The binder covered a patch of loops and short stretches of helix on the bacillithiol system redox-active protein YtxJ from a Hydrogenedentes bacterium. Alanine, proline, valine and isoleucine made part of this surface nonpolar, while histidines, an arginine and a tyrosine offered polar groups. All structures and binding changes described here were computed, not measured.

Target sequence: MKALTSLPELDDCLIASAEKPVLIFKHSTACPISSQAYHEVAKYIQNASESDPKVYLVKVIEARPVSNQIADELALQHKSPQLILVKDRSVLWSSSHYGINEQAIREAVTGRRHSQS

Starting sequence of the 73-residue minibinder: MSLAERLTEKAFKKYEKKNPKRFKGKQPENTEKYVKWIEKQGLDLDDPDDADEIKDAFESMLENPFDFDELDQ

In silico complex, binder last:
């Protein structure tokens, strides 16, 4: 999981989202629920293929400017933990708190390829 | 009392009113468990930005079916 610690790194991540969706994971050490979500995201990564979206980590306390810019640029209310699927700088799907689990992530990243819903 | 502690106490009182079956009589116990846990995480309890994130985290624990006994482990 690559950490975004600067605004240029965030911009590079969002530019890359034009070619292939990316996942942005907002993580907080102040929240025990965020620790559980981190574990679930790690499970997704462990089973992900090269065709699956890459996950970028934002430590919301340590990288507050990056966290704030994500909310502003994507027009998405800040939550922690929060997992955001982004394509071409637009939110395709997001989830927070206990909604972040391996199955939900897998469904979000693969459901658009063969899903009618 | 630190800024974070004041904000979490205020948040708990608000949620206790919304869901007394879950939280009545739990105010000092649940808040104390979380504050004890958060002190180990290295945050500045008097920094306004850290305190806001701590308050938001505590509110998410109150809004979700979080078991505060997990903080004792």
């Amino acid at each position: 999981m690559k950490a975004l610690t600067s605004l240029p790194e965030l911009d590079d991540c969002l530019i890359a989202s034009a070619e292939k969706p990316v996942l942005i994971f907002k993580h907080s050490t102040a929240c025990p629920i965020s620790s559980q979500a981190y574990h679930e995201v790690a499970k997704y990564i462990q089973n992900a293929s090269e065709s699956d979206p890459k996950v970028y980590l934002v430590k919301v306390i340590e990288a507050r400017p990056v966290s704030n810019q994500i909310a502003d640029e994507l027009a998405l209310q800040h939550k922690s933990p929060q997992l955001i699927l982004v394509k071409d700088r637009s939110v395709l799907w997001s989830s927070s708190h206990y909604g972040i689990n391996e199955q939900a992530i897998r469904e979000a990243v693969t459901g658009r390829r063969h899903s009618q819903s | 009392m630190s800024l974070a502690e004041r904000l979490t106490e205020k948040a708990f009182k608000k949620y206790e009113k919304k869901n007394p079956k879950r939280f009545k009589g739990k105010q000092p116990e649940n808040t104390e468990k979380y504050v004890k846990w958060i002190e180990k995480q290295g945050l500045d309890l008097d920094d306004p930005d850290d305190a806001d994130e701590i308050k938001d985290a505590f509110e998410s624990m109150l809004e979700n079916p979080f078991d505060f006994d997990e903080l004792d482990q």

From the binder's second helix, Y34 hydrogen-bonded to the backbone of target A30, while W37 and I38 rested against that alanine. Binder L43 reached target A30 and I61 from a loop. The third helix faced target V60, I61, R64, H78 and H97, and binder M61, F66 and L71 gathered around target P32. Each mutant was built on the best design so far, called the baseline, and compared with it.

Relative to the starting design, E53M greatly weakened the predicted association. The glutamate, in the binder's third helix, had lain against target V60 and I61 and hydrogen-bonded to H78. Methionine cannot replace a carboxylate's polar bonding, which may explain why no reliable binding arrangement emerged.

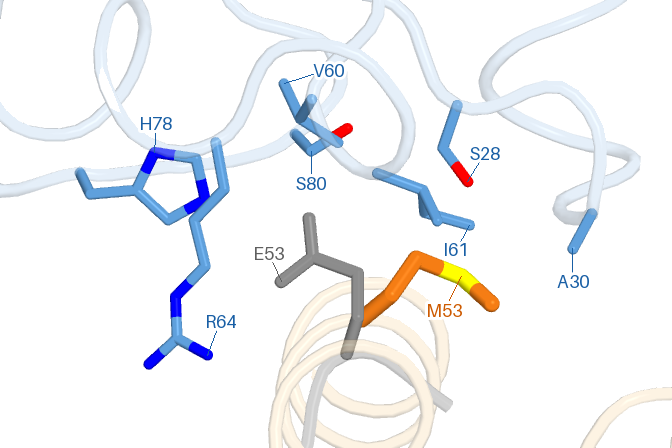
E53M near target V60, I61 and H78, with the old side chain in gray, the new one in orange and target residues in blue. In every panel, a dashed line is a polar contact in that particular model; only those that persist from model to model count as bonds in the text.

With Y34R/E53R/M61F, predicted binding came out far weaker. The edits changed the residue bonded to target A30, reversed the charge beside H78 and put a rigid ring in place of the methionine at P32. The complex could not be modelled reliably, and the blame could not be divided.

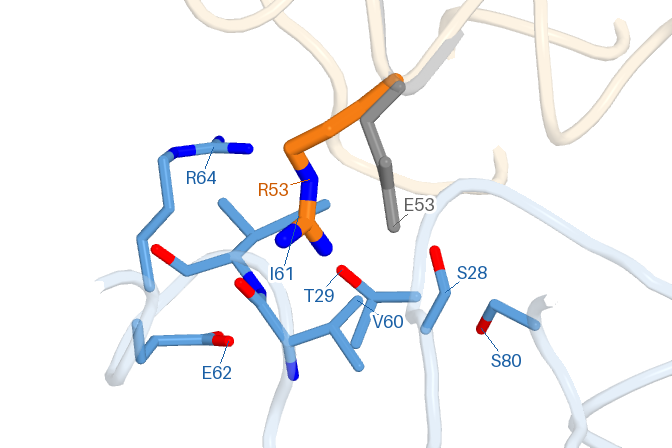
E53R overlaid on the baseline pose, near target V60, I61 and R64.

As for E53Q/I54M/F66K, the binder was predicted to bind much worse. Glutamine kept the glutamate's shape without its charge, binder I54 had only grazed target A30, and lysine brought a charge where F66 had covered P32. Its placement on the target was too uncertain to interpret.

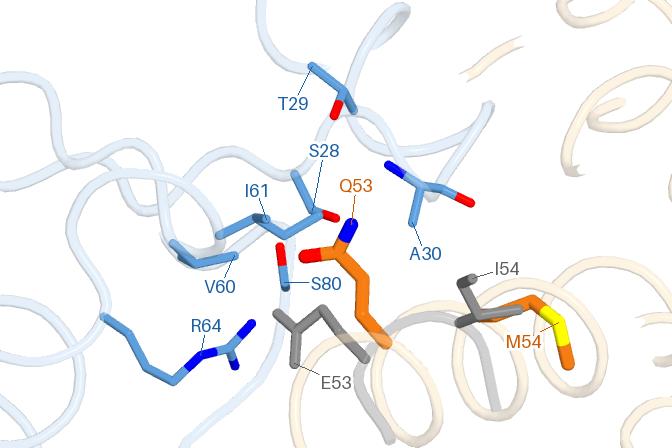
E53Q and I54M overlaid on the baseline pose, near target A30, V60 and I61.

Swapping in I38L gave a much stronger predicted binder, which became the baseline. Leucine met target A30 just as isoleucine had. Elsewhere, binder D49 lost its nonpolar contact with target R64, and binder N64 left H97. These changes did not explain the gain, though leucine, which branches farther from the backbone, may have suited the helix or the local space better.

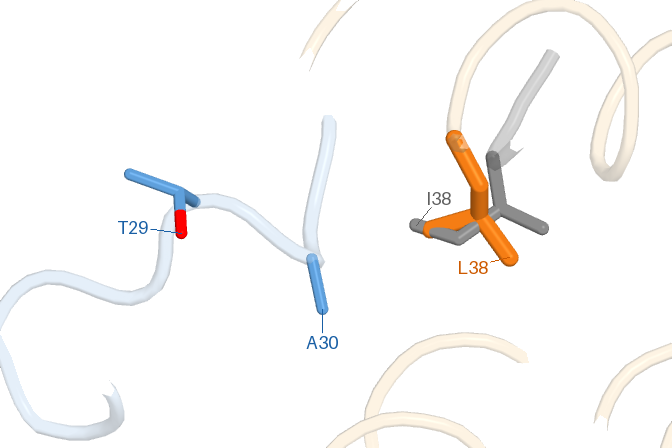
I38L beside target T29 and A30.

L43Q/D50I/A57L sharply weakened the modelled association. Binder Q43 traded target A30 and I61 for a hydrogen bond to T29. I50 touched A30 instead of forming a salt bridge with R64, and the bulkier L57 shifted from A30 and C31 to P32 and I33. Binder E53 picked up R64 and Y34 reached P32, but M61 lost P32 and P65 lost Y98. The new contacts apparently did not repay the old.

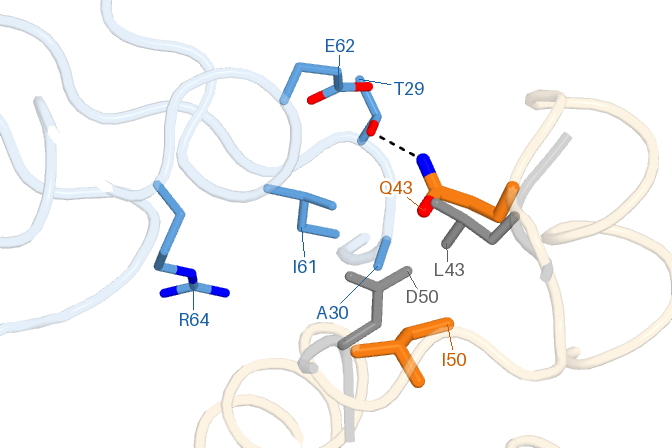
L43Q and D50I among target T29, A30, I61 and R64.

With L38A/L43F/E53D, computed binding fell far below the baseline, and no dependable pose was found. Baseline E53 now hydrogen-bonded to target S80 as well as H78, and the shorter aspartate may have lacked the reach. Both leucines beside target A30 had changed too, so the cause stayed open.

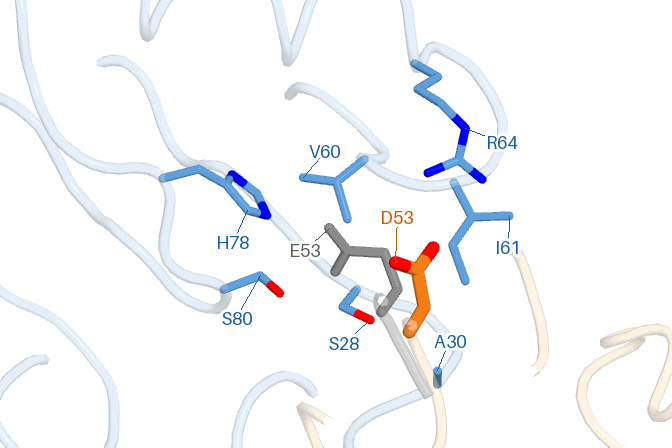
E53D overlaid on the baseline pose, near target V60, H78 and S80.

As for L43F alone, the binder was expected to bind worse. The ring kept the leucine's contacts with target A30 and I61 and added T29, but binder W37 lost touch with C31. The larger side chain may have disturbed its neighbors' fit.

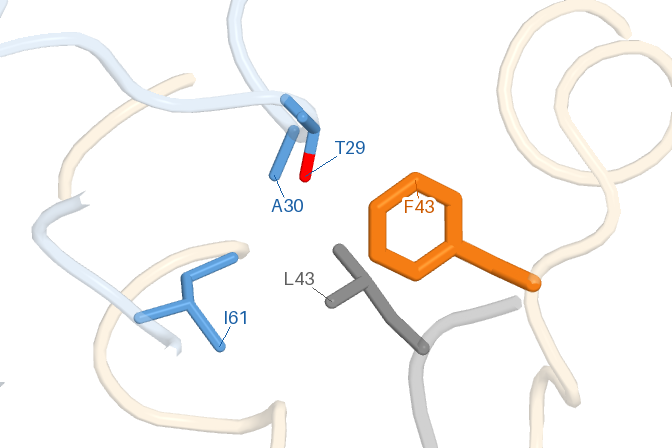
L43F beside target T29, A30 and I61.

Swapping in L43A left a far weaker predicted binder, with no trustworthy pose. A methyl group probably could not span target A30 and I61 as leucine did. Together with the phenylalanine result, this suggested a site suited to a medium-sized nonpolar residue.

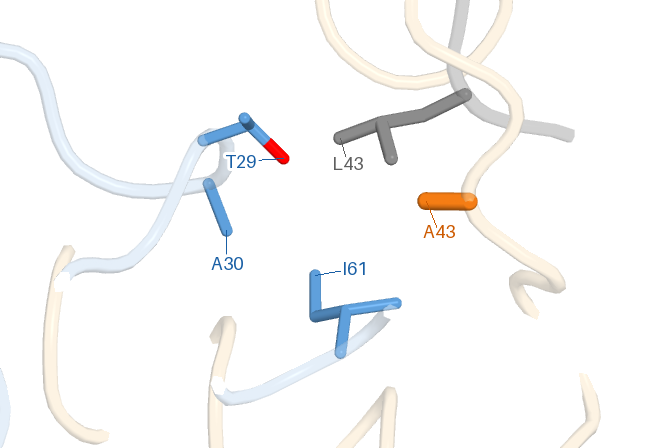
L43A beside target T29, A30 and I61.

Relative to the baseline, L43K/E53L/F66Y greatly weakened the predicted association. It put a charge by target A30 and I61, removed the carboxylate bonded to H78 and S80, and added a hydroxyl to the ring at P32. Any of these could have contributed, and no settled complex was available to tell.

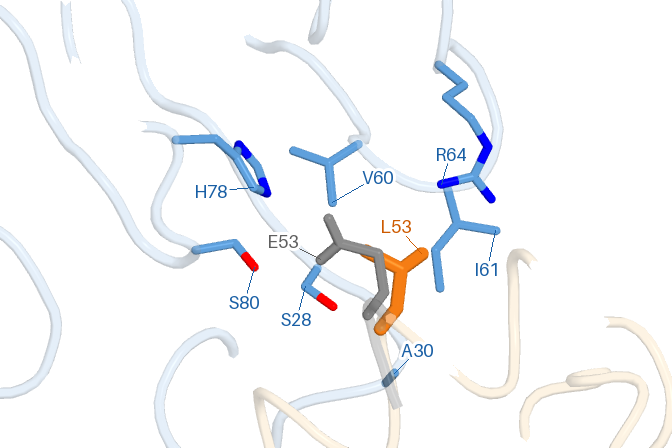
E53L overlaid on the baseline pose, near target V60, I61, H78 and S80.

With W37Y/D50E/P65G, modelled binding came out weaker. Tyrosine kept the tryptophan's contacts with target A30 and P32, lost C31 and hydrogen-bonded to the T29 backbone. E50 lay against I61 without bridging to R64, and glycine gave up the proline's contact with Y98. Binder D49 and N64 regained their contacts with target R64 and H97, evidently without making up the difference.

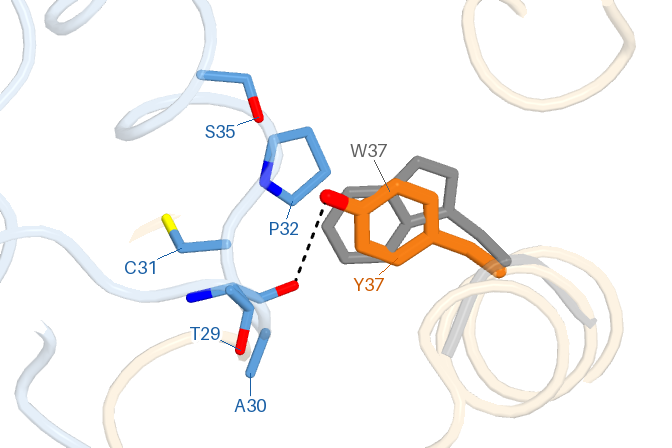
W37Y beside target T29, A30, C31 and P32.

As for L38V, predicted binding ended up much worse. The shorter valine hardly reached target A30, and binder D50 lost its salt bridge to R64. New links from binder E53, D56 and N64 to target S28, H78 and H97, respectively, did not compensate. Like isoleucine, valine branches next to the backbone, a shape that seemed less suitable here.

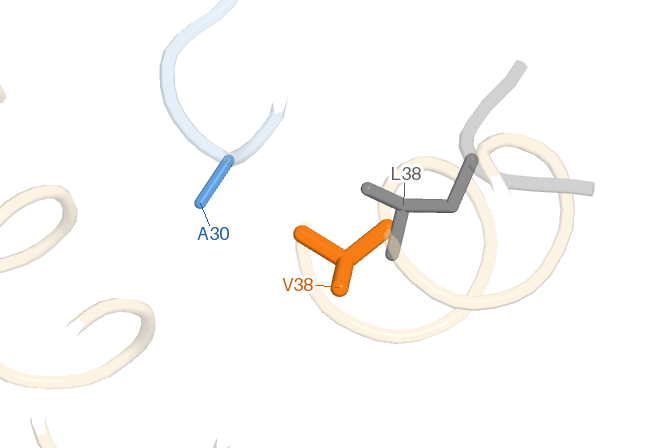
L38V beside target A30.

Swapping in D50T produced a weaker predicted binder. The neutral threonine touched target I61 and gave up the salt bridge to R64. Binder D52 took over that pairing, but L43 lost I61 and A57 lost A30. Aspartate at position 50 may therefore have helped align the helix as well as supplying a charge.

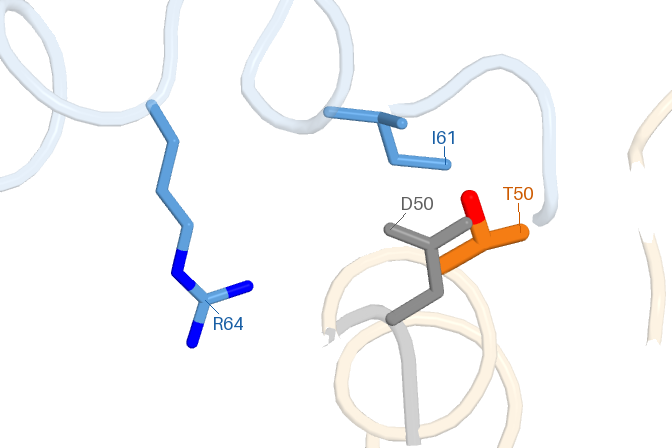
D50T near target I61 and R64.

F66Q strongly weakened the computed association. The phenylalanine, in a binder loop, had covered target P32, whereas glutamine lay against Y98. Despite new contacts with target S28, I33 and H97, binder D49 and D50 lost their bonds to R64, and S60 left H97. Aromatic rings stack well against proline, and losing this one may have unsettled the wider interface.

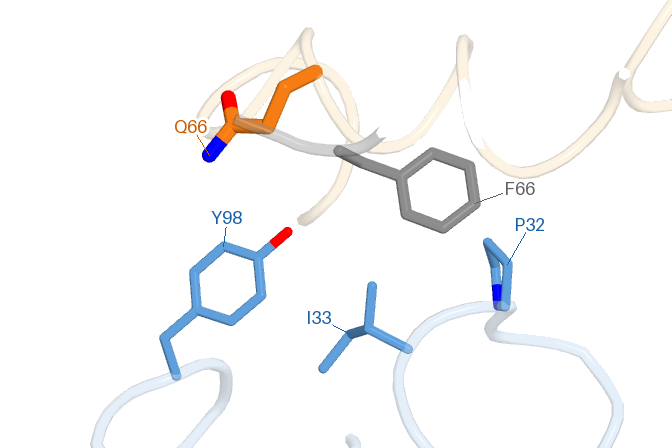
F66Q among target P32, I33 and Y98.

With E53T/S60E/P65V, predicted binding came out far weaker, and the binder found no clear position. Threonine was probably too short for target H78 and S80, but the new charge beside H97 and the loss of the proline at Y98 could also have mattered.

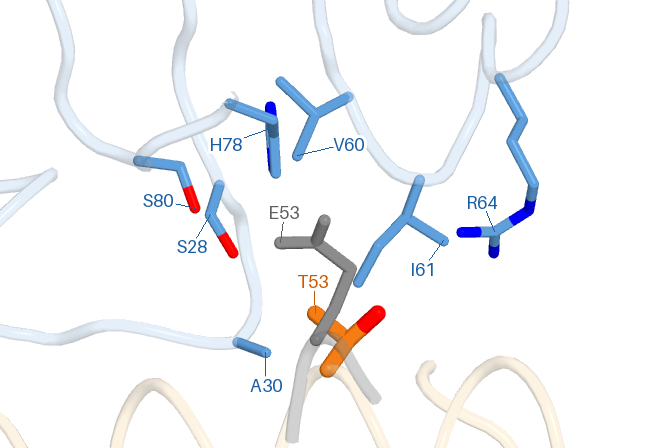
E53T overlaid on the baseline pose, near target V60, H78 and S80.

As for L38E/E53G/F66L, the binder was expected to bind much worse. These edits set a charge against target A30, removed the side chain serving H78 and S80, and took the aromatic ring from P32. Without a credible complex, their effects could not be separated.

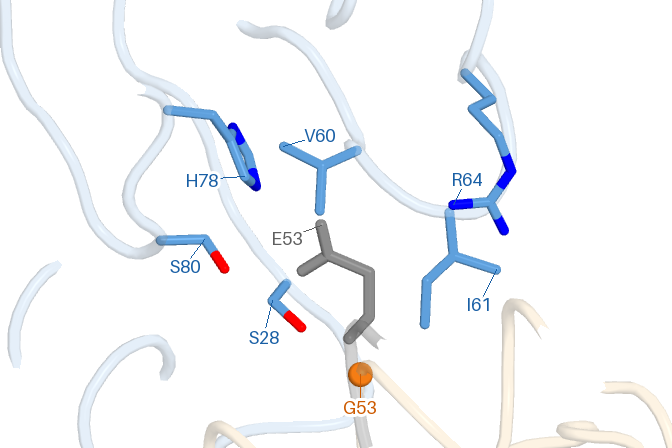
E53G overlaid on the baseline pose, near target V60, I61, H78 and S80.

Swapping in S60T left predicted binding about equal to the baseline, and the edit was not kept. Threonine sat against target H97 as serine had, so this third-helix position seemed to have room for a methyl group but little use for it.

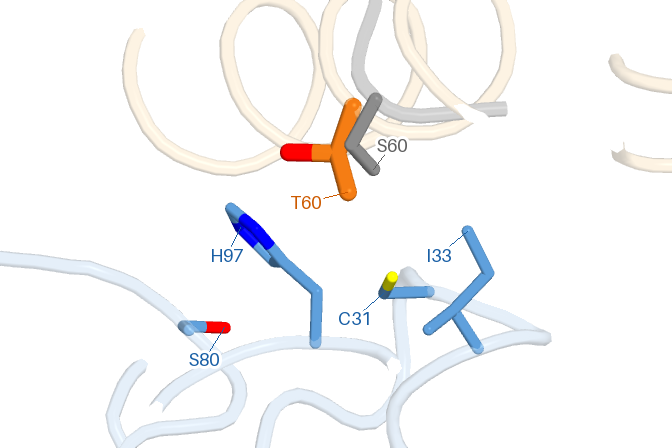
S60T near target C31, S80 and H97.

Relative to the baseline, E53Y weakened the predicted association. Tyrosine stayed against target V60 and I61, reached R64 and hydrogen-bonded to N68, but the bonds to H78 and S80 were gone. Binder D49 also lost its backbone bond to target R64, while binder N64 regained H97. The new contacts may have preserved a pose without matching the glutamate's.

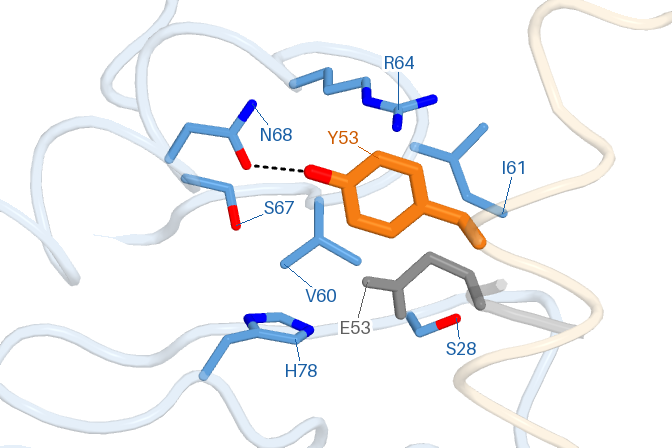
E53Y among target V60, I61, R64, N68 and H78.

With E53M, now on the I38L background, modelled binding again came out far weaker, with no reliable pose. Methionine could stand in for the glutamate's carbon chain at target V60 and I61, but presumably not for its bonds to H78 and S80.

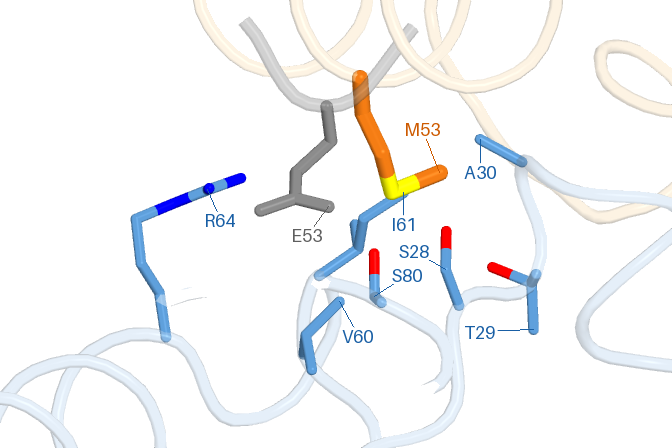
E53M overlaid on the baseline pose, near target V60, I61 and S80.

As for F23L/D56M/N64Y, the binder was predicted to bind better, and all three edits were carried forward. Binder position 23 had no lasting target contact with either residue. M56 settled against target H78, where aspartate had made no stable contact, and Y64 lay against both H97 and Y98, where asparagine had reached only Y98. Binder S60 switched to a hydrogen bond with H97, while A57 lost A30 and P65 lost Y98. Covering the histidine rings plausibly helped, but no edit was tested alone.

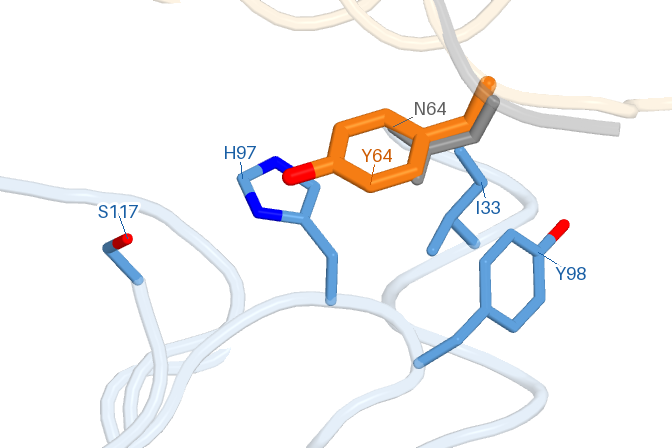
N64Y near target I33, H97 and Y98.

The best design overall was thus F23L/I38L/D56M/N64Y, predicted to bind far better than the start, with a confidently modelled interface.

Final sequence: MSLAERLTEKAFKKYEKKNPKRLKGKQPENTEKYVKWLEKQGLDLDDPDDADEIKMAFESMLEYPFDFDELDQ

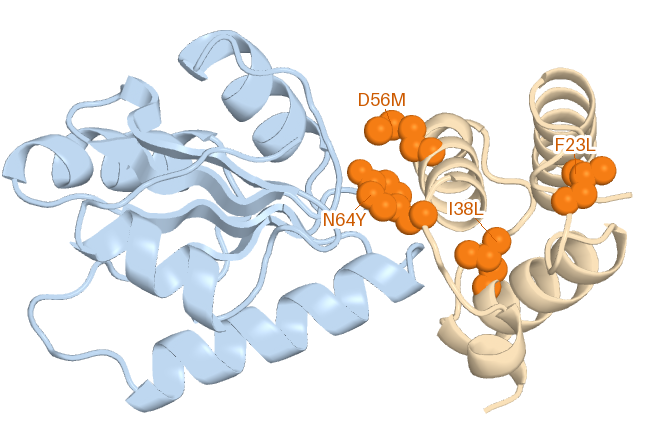
The final complex, with the target in pale blue, the binder in pale orange and side chains that differ from the start as orange spheres.

The predictions favored a close nonpolar fit around target A30, I61 and P32. That meant leucine at binder position 38 rather than isoleucine or valine, leucine at 43 rather than alanine or phenylalanine, and phenylalanine at 66 rather than glutamine. Binder Y34, W37, A57, M61 and L71 completed this cover, though none was tested singly.

They also favored two acids on the binder's third helix: E53, lying along target V60 and I61 and bonding to H78 and S80, and D50, paired with R64. Every mutant that replaced either fared worse, although many carried other edits. Near target H78, H97 and Y98, methionine at binder 56 and tyrosine at 64 were favored as part of a joint change, and position 60 accepted serine or threonine. The changes to avoid, by these predictions, were replacing either acid, resizing the leucines and putting a polar side chain in place of the ring over P32.